Nanobody substitutions against a DUF3343 domain-containing protein

The starting design is a 118-residue nanobody that has no reliably predicted position on its target, a DUF3343 domain-containing protein from Eubacteriales. Every structure and binding outcome described here is computed, not measured.

Target sequence: MEYIITFESTSQAVQTERLLTDKGFKVRVMPLPSQINVGCGGCFRLEEQDLEGALRVLSDHQIGGIQVFQKTIVNKRTNYRLYPVNTQEEIEKDEE

Starting nanobody: QVQLVESGGGLVQPGGSLRLSCAASGFTLSTYAVNWYRQVPGQGLEWVTSISTKGYTNYADSVKGRFTVSRDNPKSTVSLQMNSLKPEDTGVYYCMAINYFNLGDKHWGQGTQVTVSS

Here is the predicted structure of the unmutated complex.
Amino acid sequence: MEYIITFESTSQAVQTERLLTDKGFKVRVMPLPSQINVGCGGCFRLEEQDLEGALRVLSDHQIGGIQVFQKTIVNKRTNYRLYPVNTQEEIEKDEE
Amino acid sequence: QVQLVESGGGLVQPGGSLRLSCAASGFTLSTYAVNWYRQVPGQGLEWVTSISTKGYTNYADSVKGRFTVSRDNPKSTVSLQMNSLKPEDTGVYYCMAINYFNLGDKHWGQGTQVTVSS
């Protein structure tokens, strides 16, 4: 099972590719699939086994503004479904 | 009360083994990825290993082949088997449970000391 991580900009995608490859992940920036018509910049393809590890690295480095899509086969057709994730800890602001 | 508690640390000779445990209470661990970090005195936290919600594992290069992480979701525990221990493995080991699919859902344990010394 495969996943696509999208970024807000090409610059962010390139910087994230470098970070993940430095941590041992096999990722490469690639063009967005035509079925994903939102966002800009590049994306990564990830296998299921690497998804949560990559999300850990993104979270540790406070990389936000990403979307994750799950690549699925439905009735012998490729489909991309938004896979809701949160890579940032929500900060409760309790201002006095 | 929500808690995540490490156990199984101790003193061991080089080449020895320890098995750490990370137990959740007050919440169900099955929807959480679990990460192990360690802190060597005078240094920041170093990532050691991770196990995903589906059981996929990843290891830092320094422990690959010597450490094995596993999970037992019915018991709400994660275990870290540490073999062929070296003095450089000495530190406080923390487990951290995170649900990447639910905002703000991160829990840290309080740590367990591992000392590898002759």

Numbering runs sequentially along each chain and follows no antibody scheme. Residues belong to the binder unless marked as the target's. Each variant is built on, and compared with, the best design so far, called the template.

1. The Y56N variant, altered in CDR2, shows poorer predicted binding. An aromatic ring gives way to a small amide, but neither design can be placed reliably on the target, so no contact explains the decline.

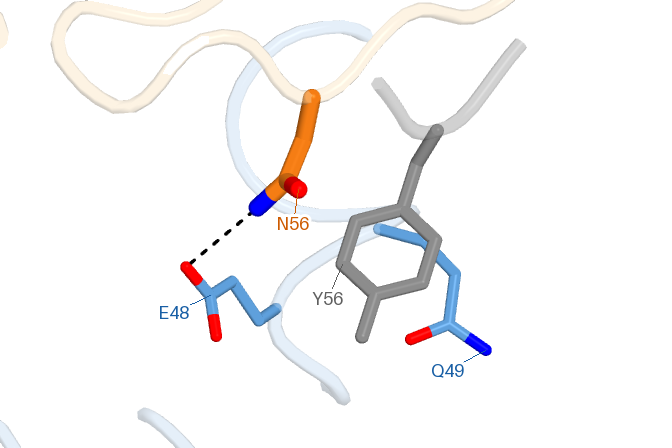
Y56N with target E48 and Q49, showing the old side chain in gray, the new one in orange and the target's residues in blue. Dashes in these pictures mark polar contacts in a single prediction; the text goes by what most predictions agree on, which may be fewer bonds.

2. Under N35E, in CDR1, predicted affinity goes down. The substitution replaces a neutral amide with a longer, negatively charged side chain. The binder still finds no definite position, which leaves the cause open, and the starting design remains the template.

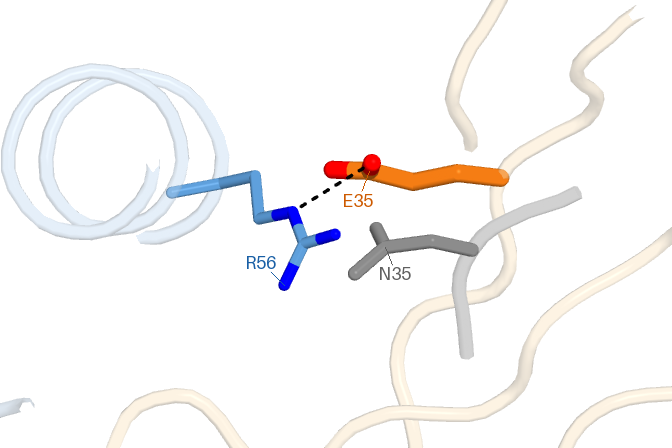
N35E with target R56.

3. With K54R in CDR2 and S103 replacing leucine in CDR3 (L103S), the binder far outperforms the template in the prediction. It now has a defined site. R54 lies against target E48 and forms a salt bridge with it, while S103 rests on target E90, their backbones joined by a hydrogen bond. Arginine's broad guanidinium group suits a carboxylate, and a small serine may let two main chains approach closely. This variant cannot divide the credit between them, and both enter the template.

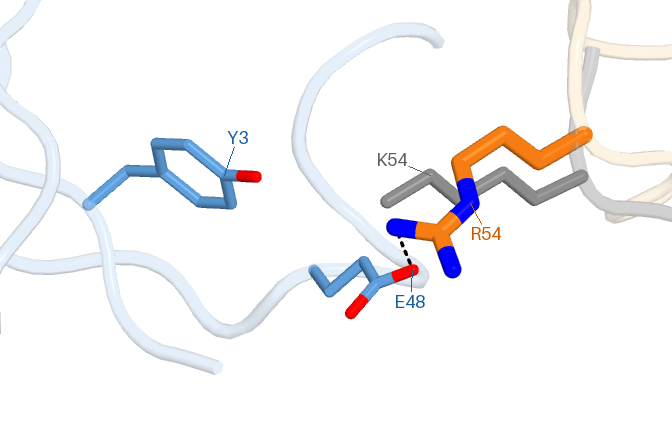
K54R with target Y3 and E48.

4. When S103L and K106E are combined in CDR3, modelled binding suffers badly. In the template, S103 holds the backbone of target E90 and K106 hydrogen-bonds to target S59; the variant has no dependable placement. Restoring leucine's bulk could disturb the loop, and a new carboxylate could be repelled by this acidic surface, but the two effects are not separated here.

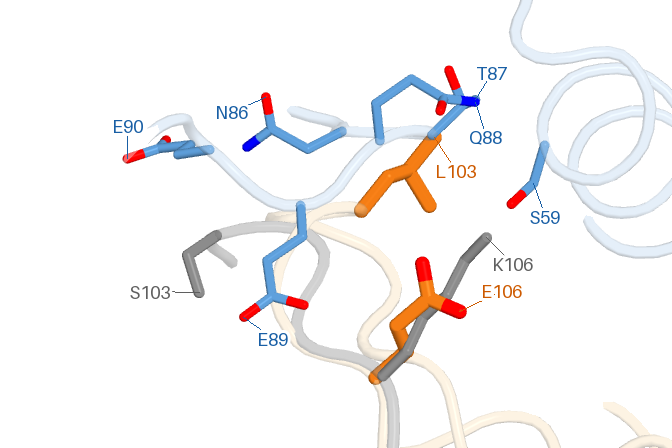
S103L and K106E laid onto the template's pose, with target S59 and N86 through E90.

5. The expected effect of S103H on affinity is detrimental. Histidine still touches target E90 and hydrogen-bonds to it, but serine's backbone-to-backbone bond is gone. N102 also loses its backbone hydrogen bond to target N86, and R54 its packing against target E48. An unfavorable approach between D105 and target E89 disappears, evidently without making up for these losses. The larger side chain probably shifts the loop.

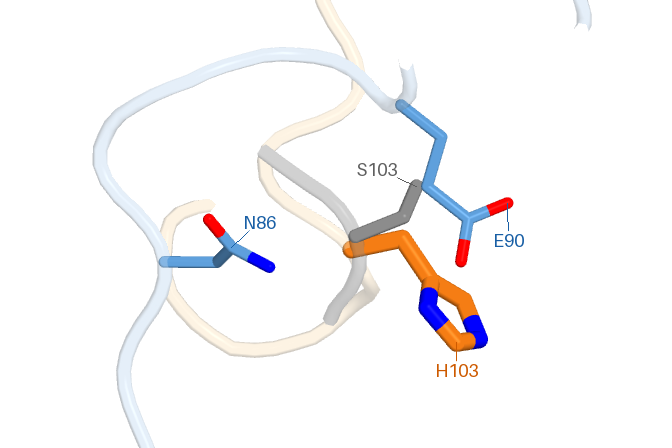
S103H with target N86 and E90.

6. There is reason to expect that F101V, in CDR3, makes binding much weaker. The phenylalanine lies against target E52, Y83 and V85, spanning a helix and a loop. With valine, the binder no longer settles on the target, perhaps because a short, branched side chain cannot cover that distance.

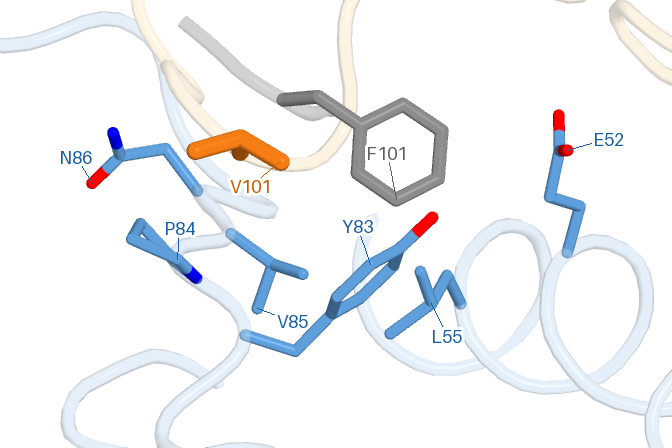
F101V laid onto the template's pose, with target E52, L55 and Y83 through N86.

7. The Y100F variant, also in CDR3, shows better predicted binding. Phenylalanine keeps tyrosine's packing against target E52, L55 and R56, along with the main-chain hydrogen bond to target N86. It gives up the hydroxyl's bond to the backbone of target R56, so the contacts alone do not explain the gain. Possibly that bond fails to repay the cost of stripping water from the hydroxyl. F100 is carried forward.

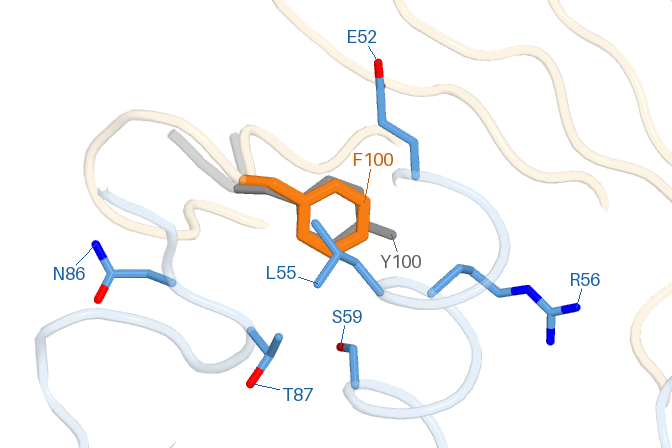
Y100F with target E52, L55, R56, S59, N86 and T87.

8. Under G104P, in CDR3, computed affinity goes down. Glycine only grazes target N86, Q88 and E89. Proline presses against target N86, and F101 gains contact with target L55, but S103 loses its packing against target E90. Proline restricts the backbone, and the loop may need glycine's freedom more than it needs the added contact.

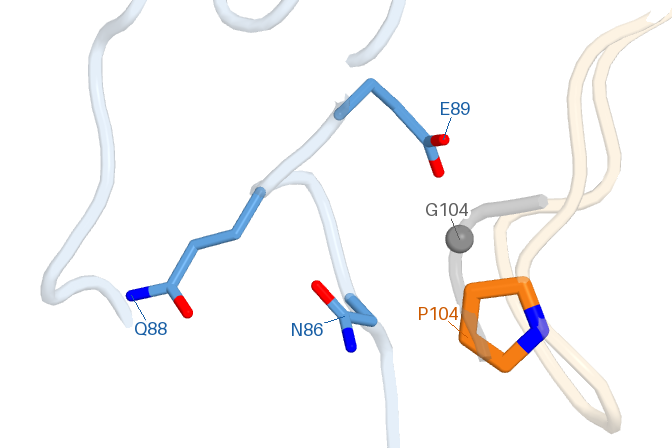
G104P with target N86, Q88 and E89.

9. With T53Y in CDR2 and D105H in CDR3, the binder is predicted to fall far short of the template. T53 sits against target E52 and hydrogen-bonds to it through both backbone and side chain, whereas D105 only brushes target E89. The variant has no clear binding position. Crowding by tyrosine at the closely fitted threonine site is plausible, although D105H may contribute.

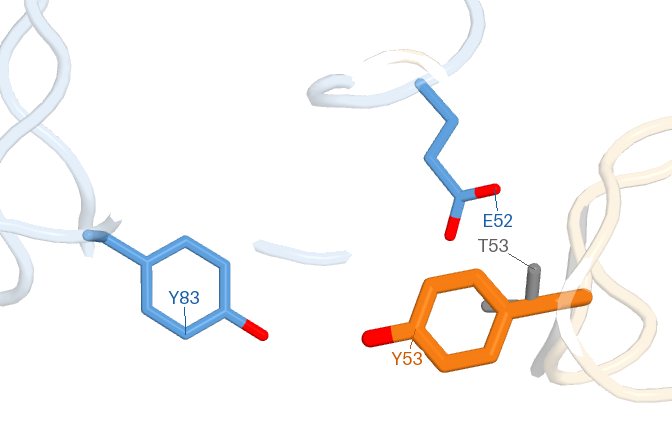
T53Y laid onto the template's pose, with target E52 and Y83.

10. In the case of K106H, modelled binding suffers greatly. Lysine hydrogen-bonds to target S59 and lies along target E89, and with histidine the complex is no longer well defined. Histidine is shorter and mostly uncharged at neutral pH, so it probably supplies neither the reach nor the charge that suits this spot.

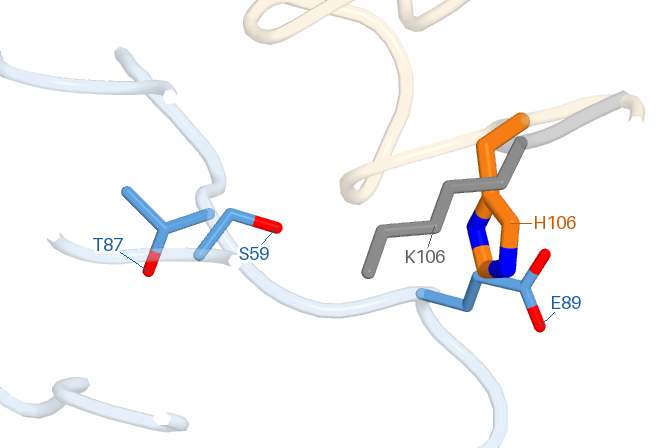
K106H laid onto the template's pose, with target S59, T87 and E89.

11. The predicted effect of K106Y on affinity is strongly detrimental. Again the lysine's contacts with target S59 and E89 give way to an uncertain placement. Tyrosine is long and can donate a hydrogen bond, which suggests that those properties are not enough, and that positive charge or flexibility matters here.

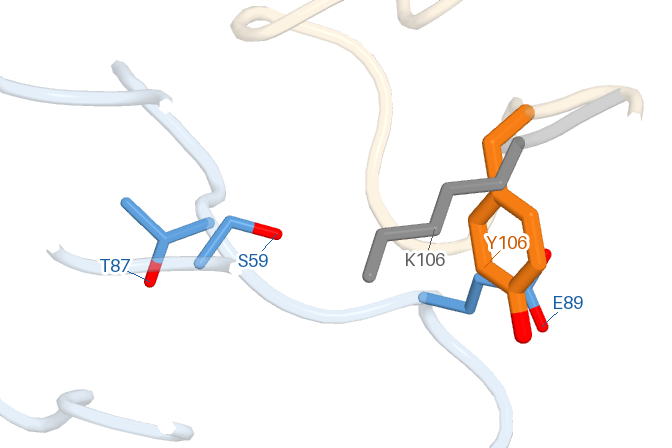
K106Y laid onto the template's pose, with target S59, T87 and E89.

12. N58Y, in CDR2, is expected to make binding stronger. Asparagine makes only glancing contact with target F25 and G53. Tyrosine rests on target G53 and hydrogen-bonds to the backbone of target Q49 and G53. A glycine leaves the main chain of a helix exposed, and the longer, flat side chain appears to take advantage of that opening. Y58 joins R54, F100 and S103 in the template.

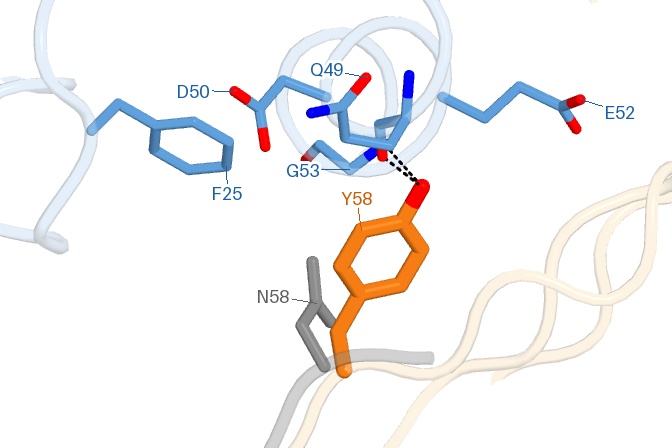
N58Y with target F25, Q49, D50, E52 and G53.

13. The variant carrying N99T and F100L in CDR3 shows far poorer predicted binding. N99 scarcely meets target N86, while F100 bonds to that residue's backbone and covers target E52, L55 and R56. No reliable arrangement emerges after the change. Leucine may be a poor substitute for the ring's flat face, but its effect cannot be separated from that of the neighboring threonine.

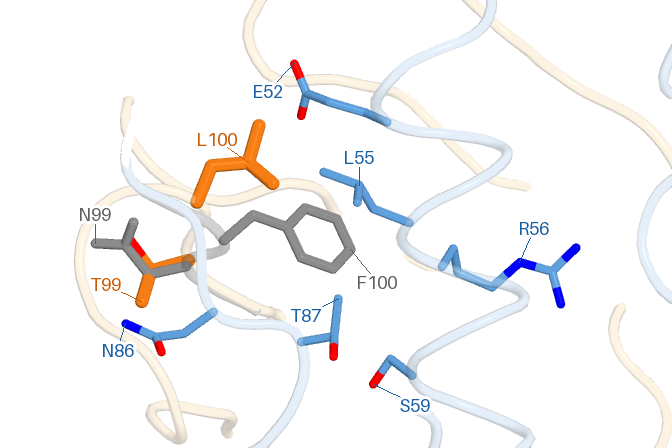
N99T and F100L laid onto the template's pose, with target E52, L55, R56, S59, N86 and T87.

14. Under F100W, predicted affinity goes down sharply. Tryptophan keeps the phenylalanine's contacts and extends to target S59 and T87. Elsewhere, however, N35 comes away from target R56, and the hydrogen bonds from Y56 to target E48 and from K106 to target S59 are lost. The larger ring seems to gain local contact at the expense of the binder's overall seating.

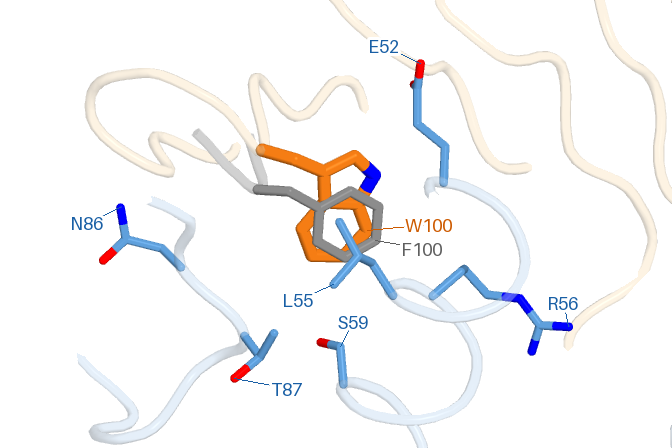
F100W with target E52, L55, R56, S59, N86 and T87.

15. With T53L in place, the modelled binder underperforms the template by a wide margin. Threonine's close, hydrogen-bonded fit against target E52 is replaced by an unsettled interface. Leucine is larger and has no hydroxyl to offer the carboxylate, so this single substitution supports a preference for a small polar side chain.

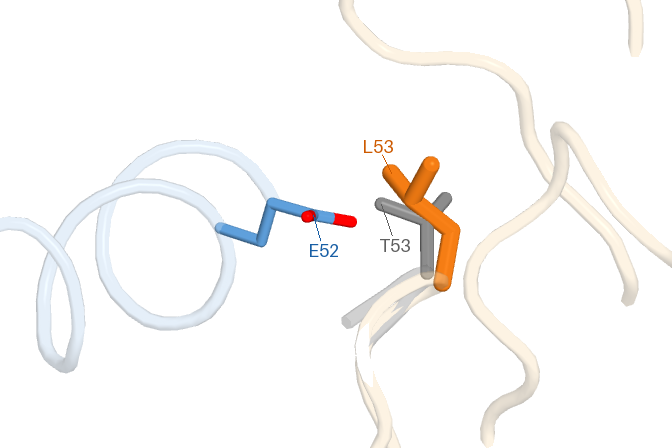
T53L laid onto the template's pose, with target E52.

16. When Y56K and Y58D are made together, predicted binding suffers severely. Y56 lies across target E48 and Q49 and hydrogen-bonds to the former, while Y58 engages the backbone of target Q49 and G53. Without the two rings, the binder has no trustworthy position. Lysine could in principle pair with target E48, but the combination probably sacrifices too much packing; neither substitution can be blamed alone.

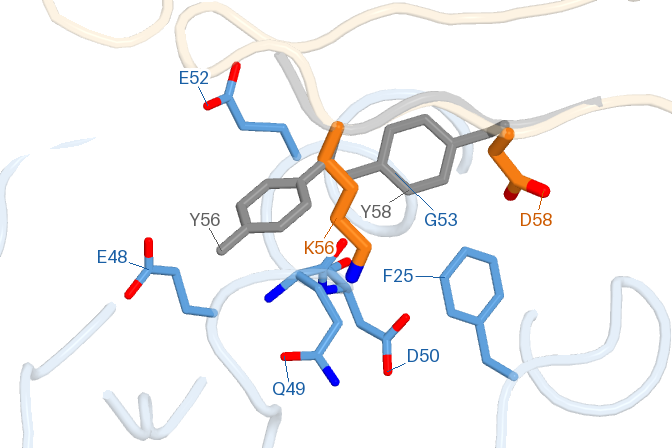
Y56K and Y58D laid onto the template's pose, with target F25, E48, Q49, D50, E52 and G53.

17. The computed effect of R54N on affinity is highly detrimental. Arginine's salt bridge to target E48 is reduced to faint contact with target E48 and E52, and Y56 loses its hydrogen bond to target E48 as well. A long cationic side chain appears to secure this part of CDR2 in a way that a short, neutral amide cannot.

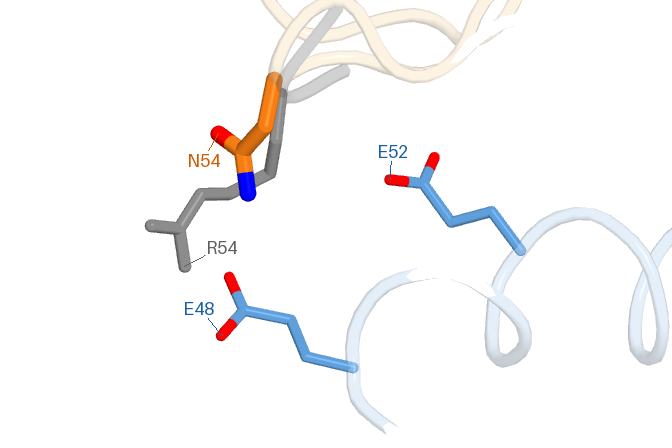
R54N with target E48 and E52.

18. There is reason to expect that S103L alone makes binding much weaker. The backbone hydrogen bond to target E90 disappears, and leucine merely skims target N86. Hydrogen bonds from the N102 backbone to target N86 and from Y56 to target E48 also go. This reversion isolates a contribution from serine in the current template and, like the histidine variant, suggests that bulk here pushes CDR3 out of register.

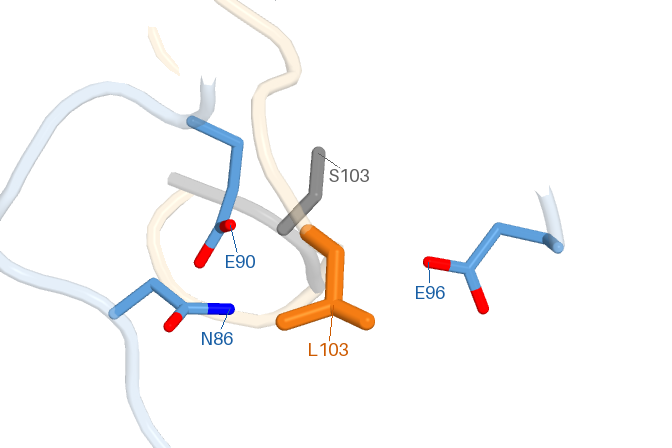
S103L with target N86, E90 and E96.

19. The variant with T53I and F100I shows much poorer predicted binding. It cannot be placed with any assurance. Isoleucine keeps threonine's branching but lacks the hydroxyl that bonds to target E52, and at position 100 it removes the ring lying on target E52, L55 and R56. Either loss could account for the result.

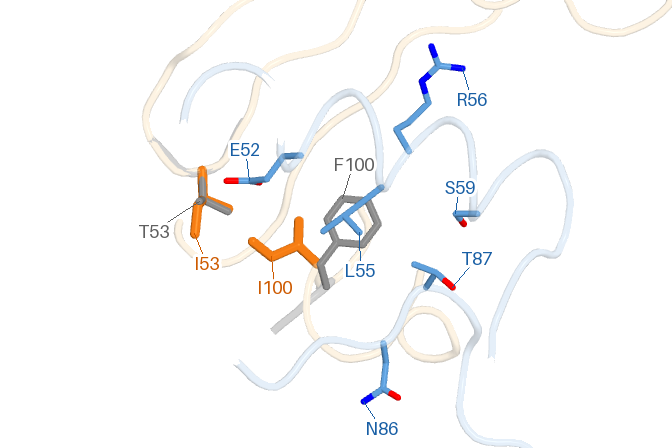
T53I and F100I laid onto the template's pose, with target E52, L55, R56, S59, N86 and T87.

The best design overall is variant 12, which carries K54R, N58Y, Y100F and L103S. It is predicted to bind far better than the starting nanobody, although its modelled interface is only moderately certain.

Final sequence: QVQLVESGGGLVQPGGSLRLSCAASGFTLSTYAVNWYRQVPGQGLEWVTSISTRGYTYYADSVKGRFTVSRDNPKSTVSLQMNSLKPEDTGVYYCMAINFFNSGDKHWGQGTQVTVSS

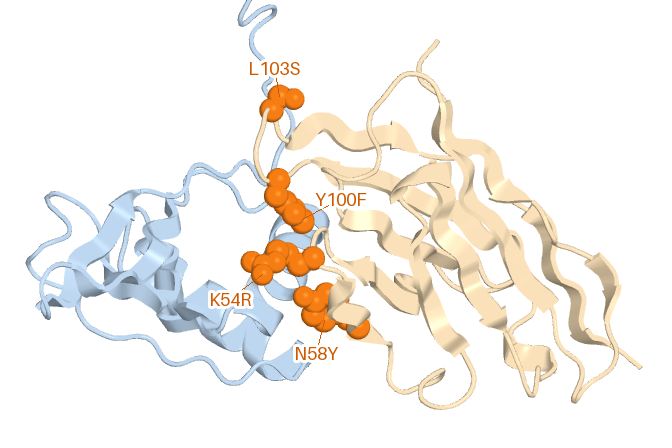
The final complex, with the target in pale blue, the binder in pale orange and the side chains that differ from the start as orange spheres.

The predictions favor a binder that engages both the target's helical stretch from E48 to D60 and its loop from Y83 to E90. In CDR2, that means a small hydroxyl-bearing residue at 53 for target E52, arginine at 54 for target E48, and tyrosines at 56 and 58 that combine packing with hydrogen bonds. N35 and framework W47 rest against target R56, and framework Y37 hydrogen-bonds to target D60, though neither framework position is tested.

In CDR3, the predictions favor phenylalanine at 100, ahead of both tyrosine and tryptophan, and another at 101 to bridge the target's helix and loop. Serine at 103 and glycine at 104 appear to let the backbone follow that loop, and lysine at 106 reaches target S59. The changes to avoid are bulk at 53 or 103, proline at 104, a small aliphatic residue at 101, and replacement of the long cationic side chains at 54 and 106. Added contact at one position is favored only when the rest of the interface keeps its fit.